# Designing a minibinder for ribonuclease VapC

The target is the bacterial ribonuclease VapC: MRSAGAILGKRPDVDYLLDTNFLIGLWRQPQAGPEARFLEANGDCVLALPWIAKGEFLAGAVIAGHSAARVQQFLATYPLTLPTDATLAIYARLYAALHKSRSAVGINDLWIAASAIEHRLPLLTRNVRELSRVAELKVVDYAAN

The starting binder: MINKEDYTYEEAVFLQLSNLLRAVEALEEGDDDALEASAERAVEVAEAFGFPSDEFKDFASKR

Every structure and outcome here comes from computation, not from an experiment.

## Contacts across the three helices

Q: What do A39M and F51Y do to binding?

A: They are predicted to impair it severely. In the template, our running best design, A39 on helix 2 nestles against target A59, V62 and I63, while loop residue F51 touches target I107. The variant has no reliable pose. Methionine may be too bulky here, though F51Y could also be responsible.

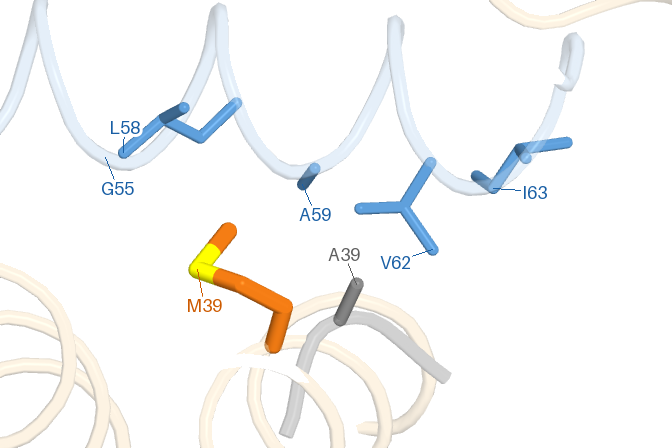
A39M near target A59, V62 and I63, with the old side chain gray, the new one orange and the target's residues blue. Only one of the repeated predictions is pictured each time, with dashes for its possible hydrogen bonds; the description keeps to bonds found in a majority of the models.

Q: In what direction, if any, do Y9N and E55L move binding?

A: Sharply downward, by prediction. Binder Y9 on helix 1 lies against target Y95 and I107, and E55 on helix 3 forms a salt bridge with target R126. Losing the ring, the charge or both may be why no convincing complex forms.

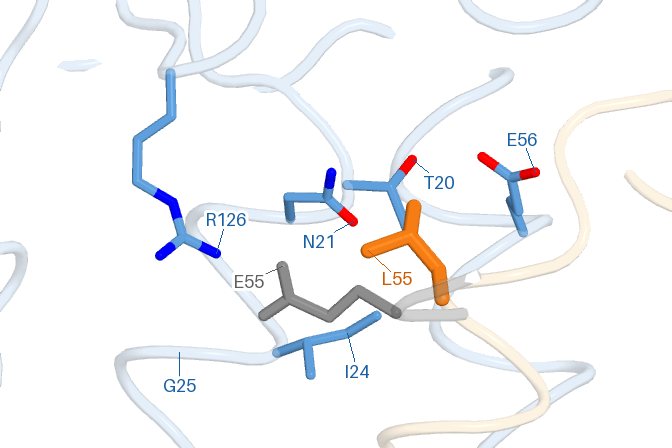
E55L laid onto the earlier pose, near target N21 and R126.

Q: What are L27I and E28K likely to do to binding?

A: Likely diminish it greatly, leaving the pose uncertain. On helix 1, binder L27 touches target L58, A68 and Q72, and binder E28 pairs with target K54. A lysine would turn that attraction into repulsion, although isoleucine's different shape may also matter.

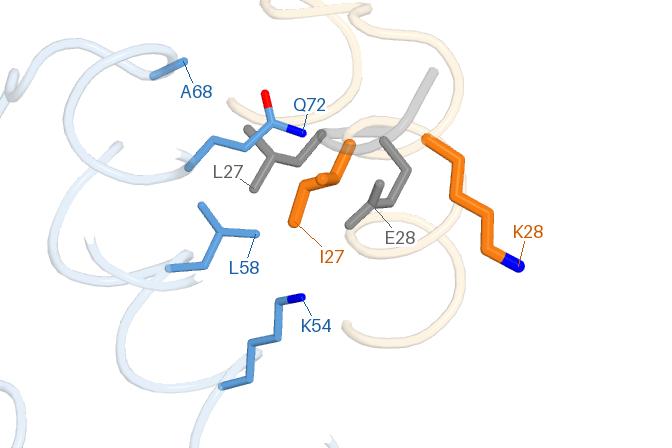
L27I and E28K laid onto the earlier pose, near target K54, L58, A68 and Q72.

Q: Do L20Q and R63H reduce the binder's affinity?

A: Yes, predicted affinity falls, and the pose becomes unreliable. Binder L20 on helix 1 sits against target W51, I52 and G55, a nonpolar patch that probably suits glutamine poorly. The binder's terminal R63 only grazes the target, making it the weaker suspect.

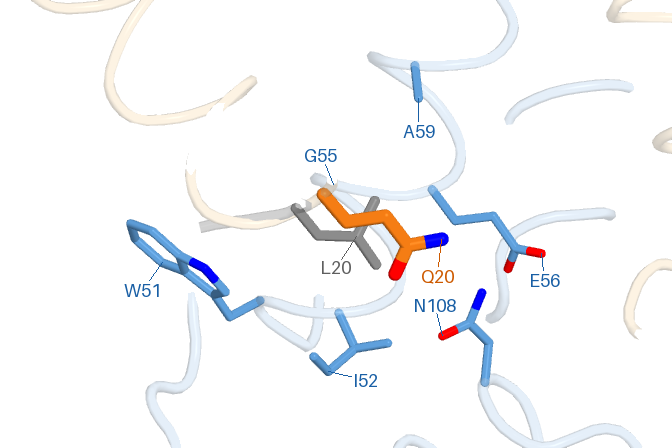
L20Q near target W51, I52 and G55.

## Helix 2 and the flanking contacts

Q: Are E40R and V43Y bad news for binding?

A: No, the prediction is good news, and both enter the template. On helix 2, tyrosine keeps valine's contact with target I63, while arginine touches that residue less than glutamate does. Binder A60 gains contact with I63 too, and binder L27 gains a backbone hydrogen bond to target Q72. The broader ring may cover I63 better, but neither mutation is tested alone.

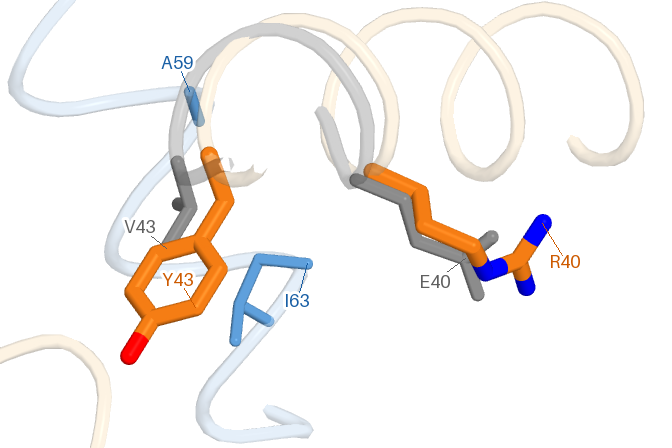
V43Y and E40R near target A59 and I63.

Q: What outcome would you anticipate from V13A and E36R?

A: Essentially no predicted change, so the template stays. On helix 1, alanine trades valine's contact with target I107 for target Y91, and stays against target W111. Binder position 36 only brushes target V62 either way. New hydrogen bonds from binder Y9 may offset contacts lost elsewhere.

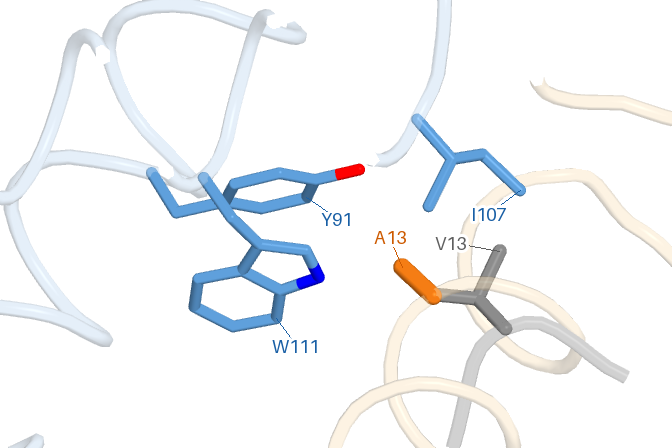
V13A near target Y91, I107 and W111.

Q: What do E28Y and D58E do to binding?

A: They badly impair modelled binding, with no dependable pose. Tyrosine cannot keep binder E28's salt bridge to target K54. On helix 3, binder D58 pairs with target R28, and glutamate preserves the charge but lengthens its reach.

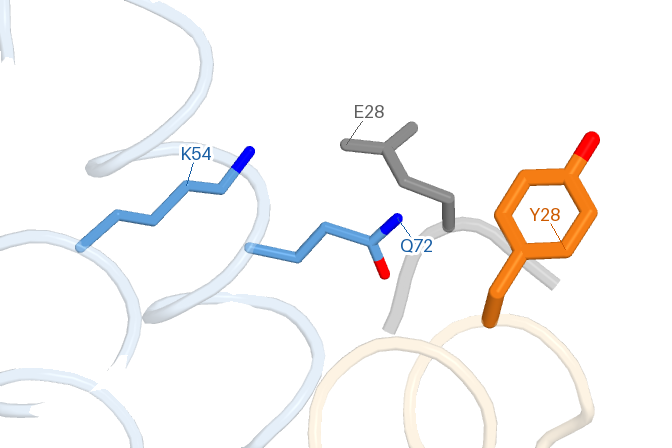
E28Y near target K54 and Q72.

Q: Which way do L21S and A39L move binding?

A: Steeply downward in the prediction, which finds no trustworthy pose. Serine removes the greasy side chain that binder L21 lays against target W51. Leucine, like methionine earlier, may crowd binder position 39 against target A59 and V62.

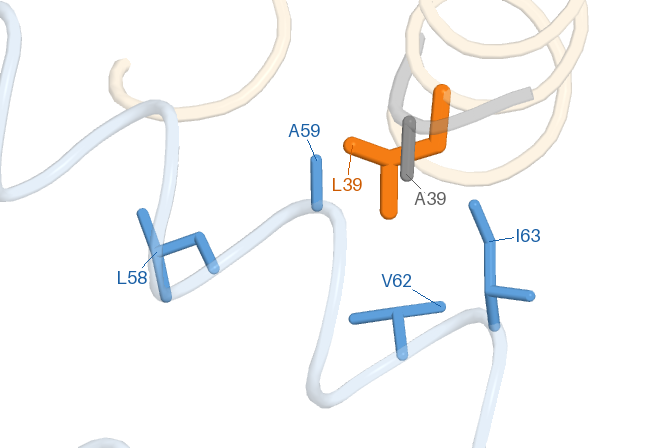
A39L near target L58, A59, V62 and I63.

Q: What are L21I and A60N likely to do to binding?

A: Likely diminish it. Isoleucine still touches target W51. On helix 3, however, binder A60 fits closely against target G60 and I63, which asparagine only skims, and binder F59 loses contact with target R28. Looser packing here may explain the decline.

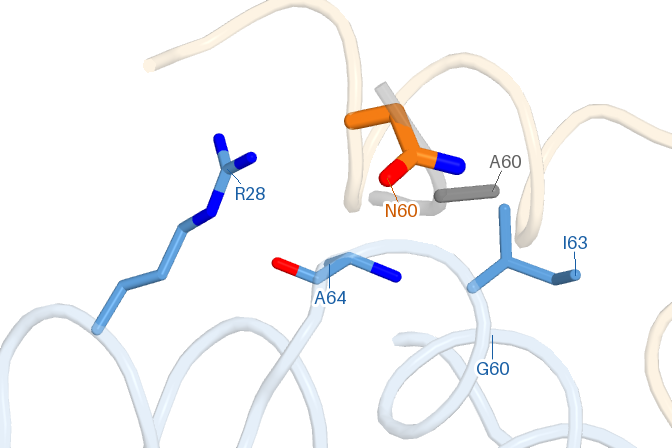
A60N near target G60, I63 and A64, with the old binder laid onto the new pose.

## The faces of helices 1 and 3

Q: Do V13L and F14I reduce affinity?

A: Yes, they lower the expected affinity. Leucine at binder position 13 keeps target I107 but loses target W111, and isoleucine gives up binder F14's faint contact with target L88. Both remain hydrophobic, so shape is the likelier problem.

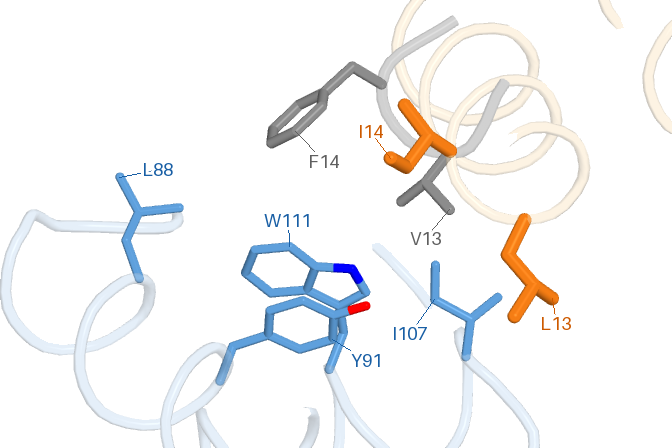
V13L and F14I near target L88, Y91, I107 and W111.

Q: Are E28L and R40H bad news for binding?

A: Yes, very bad news in the model, which cannot place the binder reliably. Binder R40 hardly touches target I63, whereas E28 supplies the salt bridge to target K54. Every replacement of E28 accompanies a steep drop, suggesting its charge matters, though each comes with another mutation.

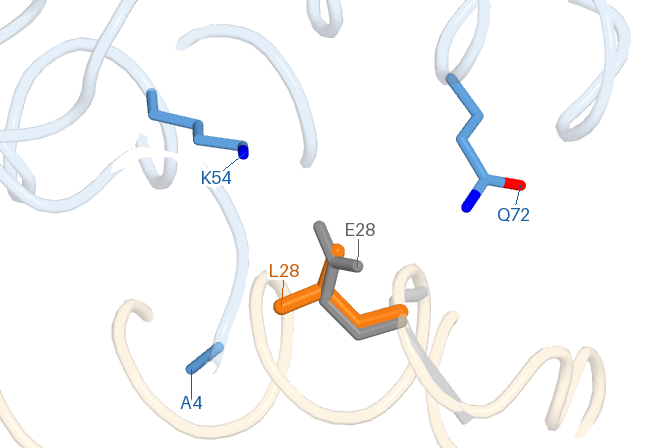
E28L near target K54 and Q72.

Q: What would you anticipate from A42L and F59I?

A: A large predicted decline, without a credible pose. Binder F59 on helix 3 fills a site lined by target I24, W27, F57, G60, A61 and H66, which isoleucine probably cannot span. Enlarging binder A42, just beside target A59, could also cause crowding.

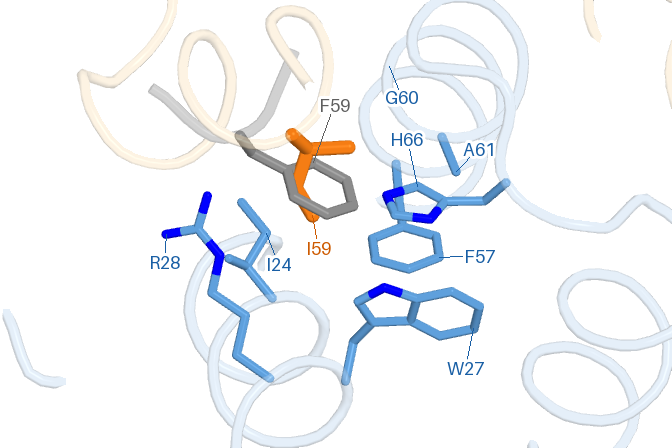
F59I near target I24, W27, F57 and H66.

Q: What do L17V and A60R do to binding?

A: They leave computed binding about the same, and neither is kept. On helix 1, valine loses target I52 but retains target W51 and W111. Arginine only skims target G60 and I63, much like asparagine, so loosening that contact does not by itself explain the earlier decline.

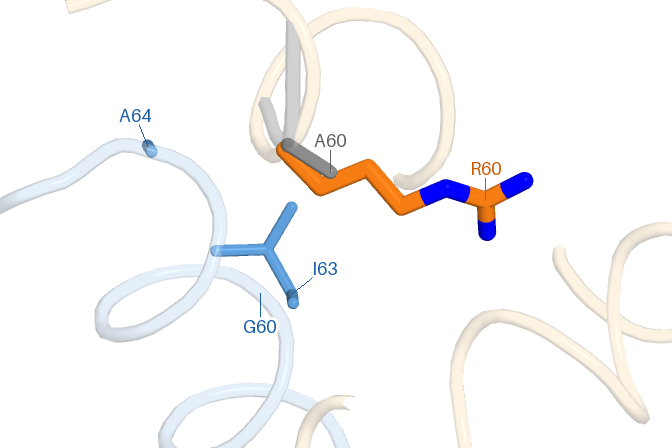
A60R near target G60, I63 and A64.

Q: In what direction do Q16H and L17R move binding?

A: Upward, by prediction, and both join the template. Binder Q16 has no lasting contact, but histidine hydrogen-bonds to target N108. Arginine gives up leucine's contacts with target W51 and W111, keeps I52, and hydrogen-bonds to target Y91 and the backbone of I107. Either residue's new polar contacts could account for the gain.

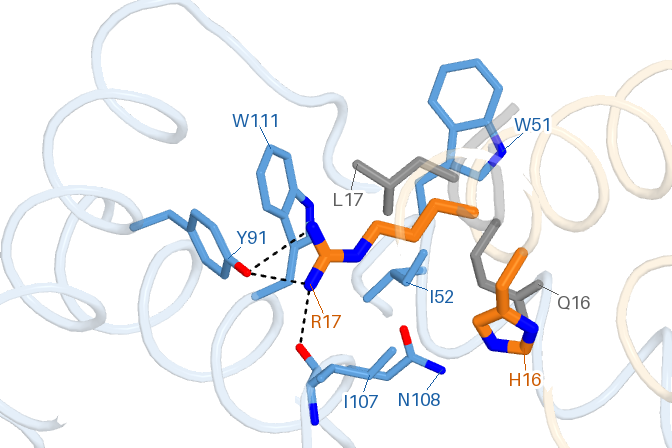
L17R and Q16H near target I52, Y91, I107 and N108.

Q: What are R17L and A39L likely to do to binding?

A: Likely diminish it drastically, with no settled pose. Leucine cannot make binder R17's hydrogen bonds, but earlier templates dock with leucine there. Suspicion therefore falls on binder position 39, again enlarged against target A59 and V62.

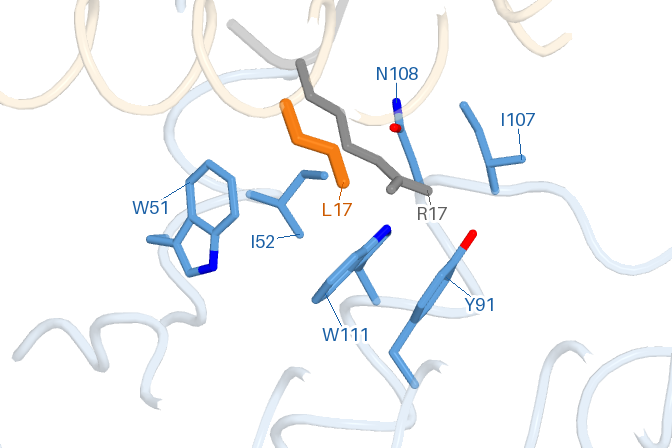
R17L near target W51, I52, Y91 and W111.

Q: Do R17L and L27D reduce affinity?

A: Yes, modelled affinity drops, though the pose holds. Binder L17 returns to target W51, I52 and W111, while arginine's hydrogen bonds disappear, along with binder H16's bond to target N108. Aspartate keeps target L58, loses Q72 and gains a salt bridge with K54, apparently too little to compensate.

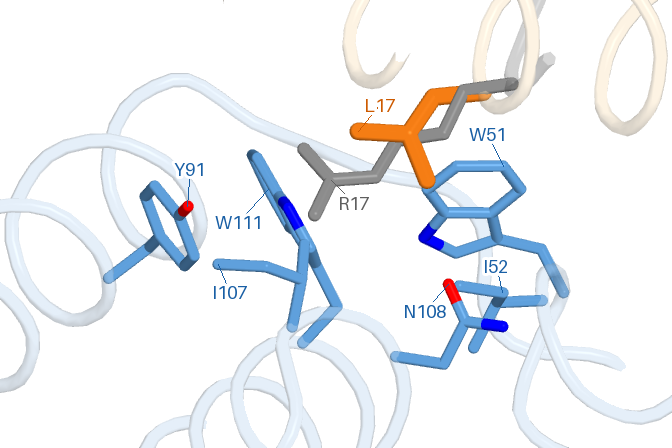
R17L near target W51, I52, N108 and W111.

Q: Are L20I and F59Y bad news for binding?

A: Neither good nor bad in the prediction, so the template stands. Isoleucine keeps target I52 and G55 and swaps E56 for W51. Tyrosine loses target W27, R28 and H66 but hydrogen-bonds to the backbone of target F57 and A61. Keeping one side chain nonpolar and the other aromatic seems sufficient.

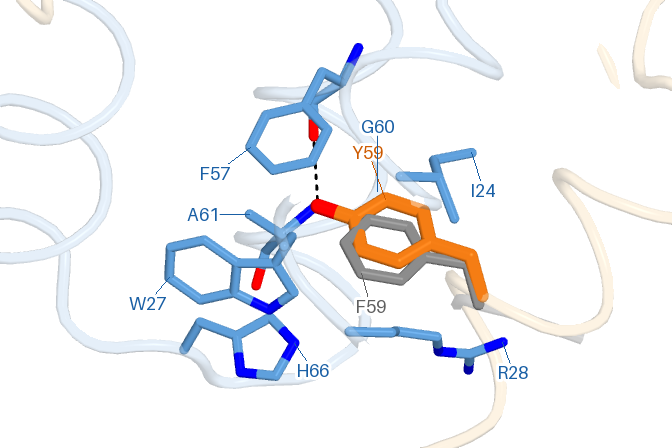
F59Y near target I24, W27, F57 and A61.

Q: What outcome would you anticipate from R17A and A39G?

A: A predicted improvement, and both are carried forward. Alanine exchanges arginine's hydrogen bonds for contact with target W51 and W111, so those bonds are dispensable here. Glycine scarcely touches target A59 and V62. Meanwhile binder F14 settles against target Y91 and W111, and binder E10 against target Y95. Smaller side chains may let the helices seat better.

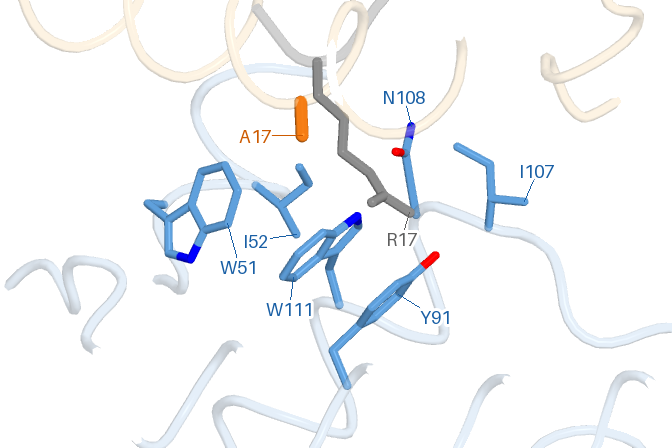
R17A near target W51, Y91 and W111.

Q: What do P52L and F56L do to binding?

A: They enhance predicted binding and enter the template. Binder loop position 52 makes no persistent target contact either way, and on helix 3 leucine keeps target E56 but loses G60. Elsewhere, binder Y9 gains packing and a hydrogen bond with target H99, and binder Y43 reaches target A59. The mutated residues' own contacts do not explain the gain.

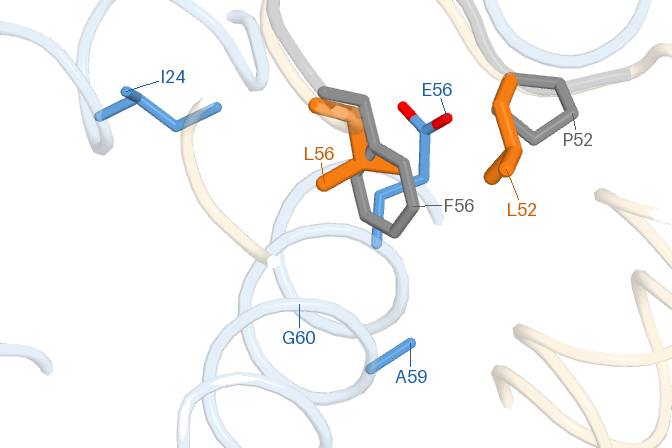
F56L and P52L near target I24, E56, A59 and G60.

## The whole interface

The best design carries Q16H, L17A, A39G, E40R, V43Y, P52L and F56L. It is predicted to bind far better than the start, with a confidently modelled interface.

Its sequence: MINKEDYTYEEAVFLHASNLLRAVEALEEGDDDALEASGRRAYEVAEAFGFLSDELKDFASKR

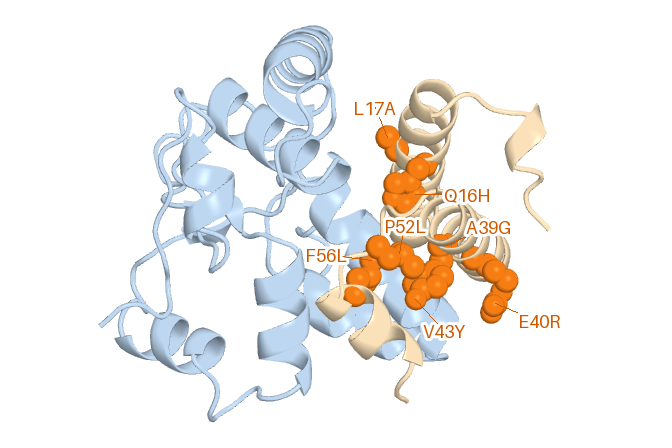
The final complex, with the target pale blue, the binder pale orange and side chains that differ from the start as orange spheres.

Because the mutations come in pairs, the lessons for single positions are inferences. On helix 1, the predictions favor nonpolar side chains at binder positions 20, 21 and 27, along target W51, G55 and L58. They favor modest size at 13, aromatic rings at 9 and 14 near target H99, Y91 and W111, and histidine at 16 to reach target N108. Position 17 accepts varied side chains, with alanine in the best design.

On helices 2 and 3, the predictions favor glycine or alanine at binder position 39, tyrosine at 43 against target I63, and an aromatic ring at 59 beside target I24 and F57. Binder E28 and D58 supply negative charges for target K54 and R28.

The changes to avoid, by these predictions, are added bulk at binder position 39, loss of the acid at 28, a polar residue at 20 or 21, and loss of the ring at 59.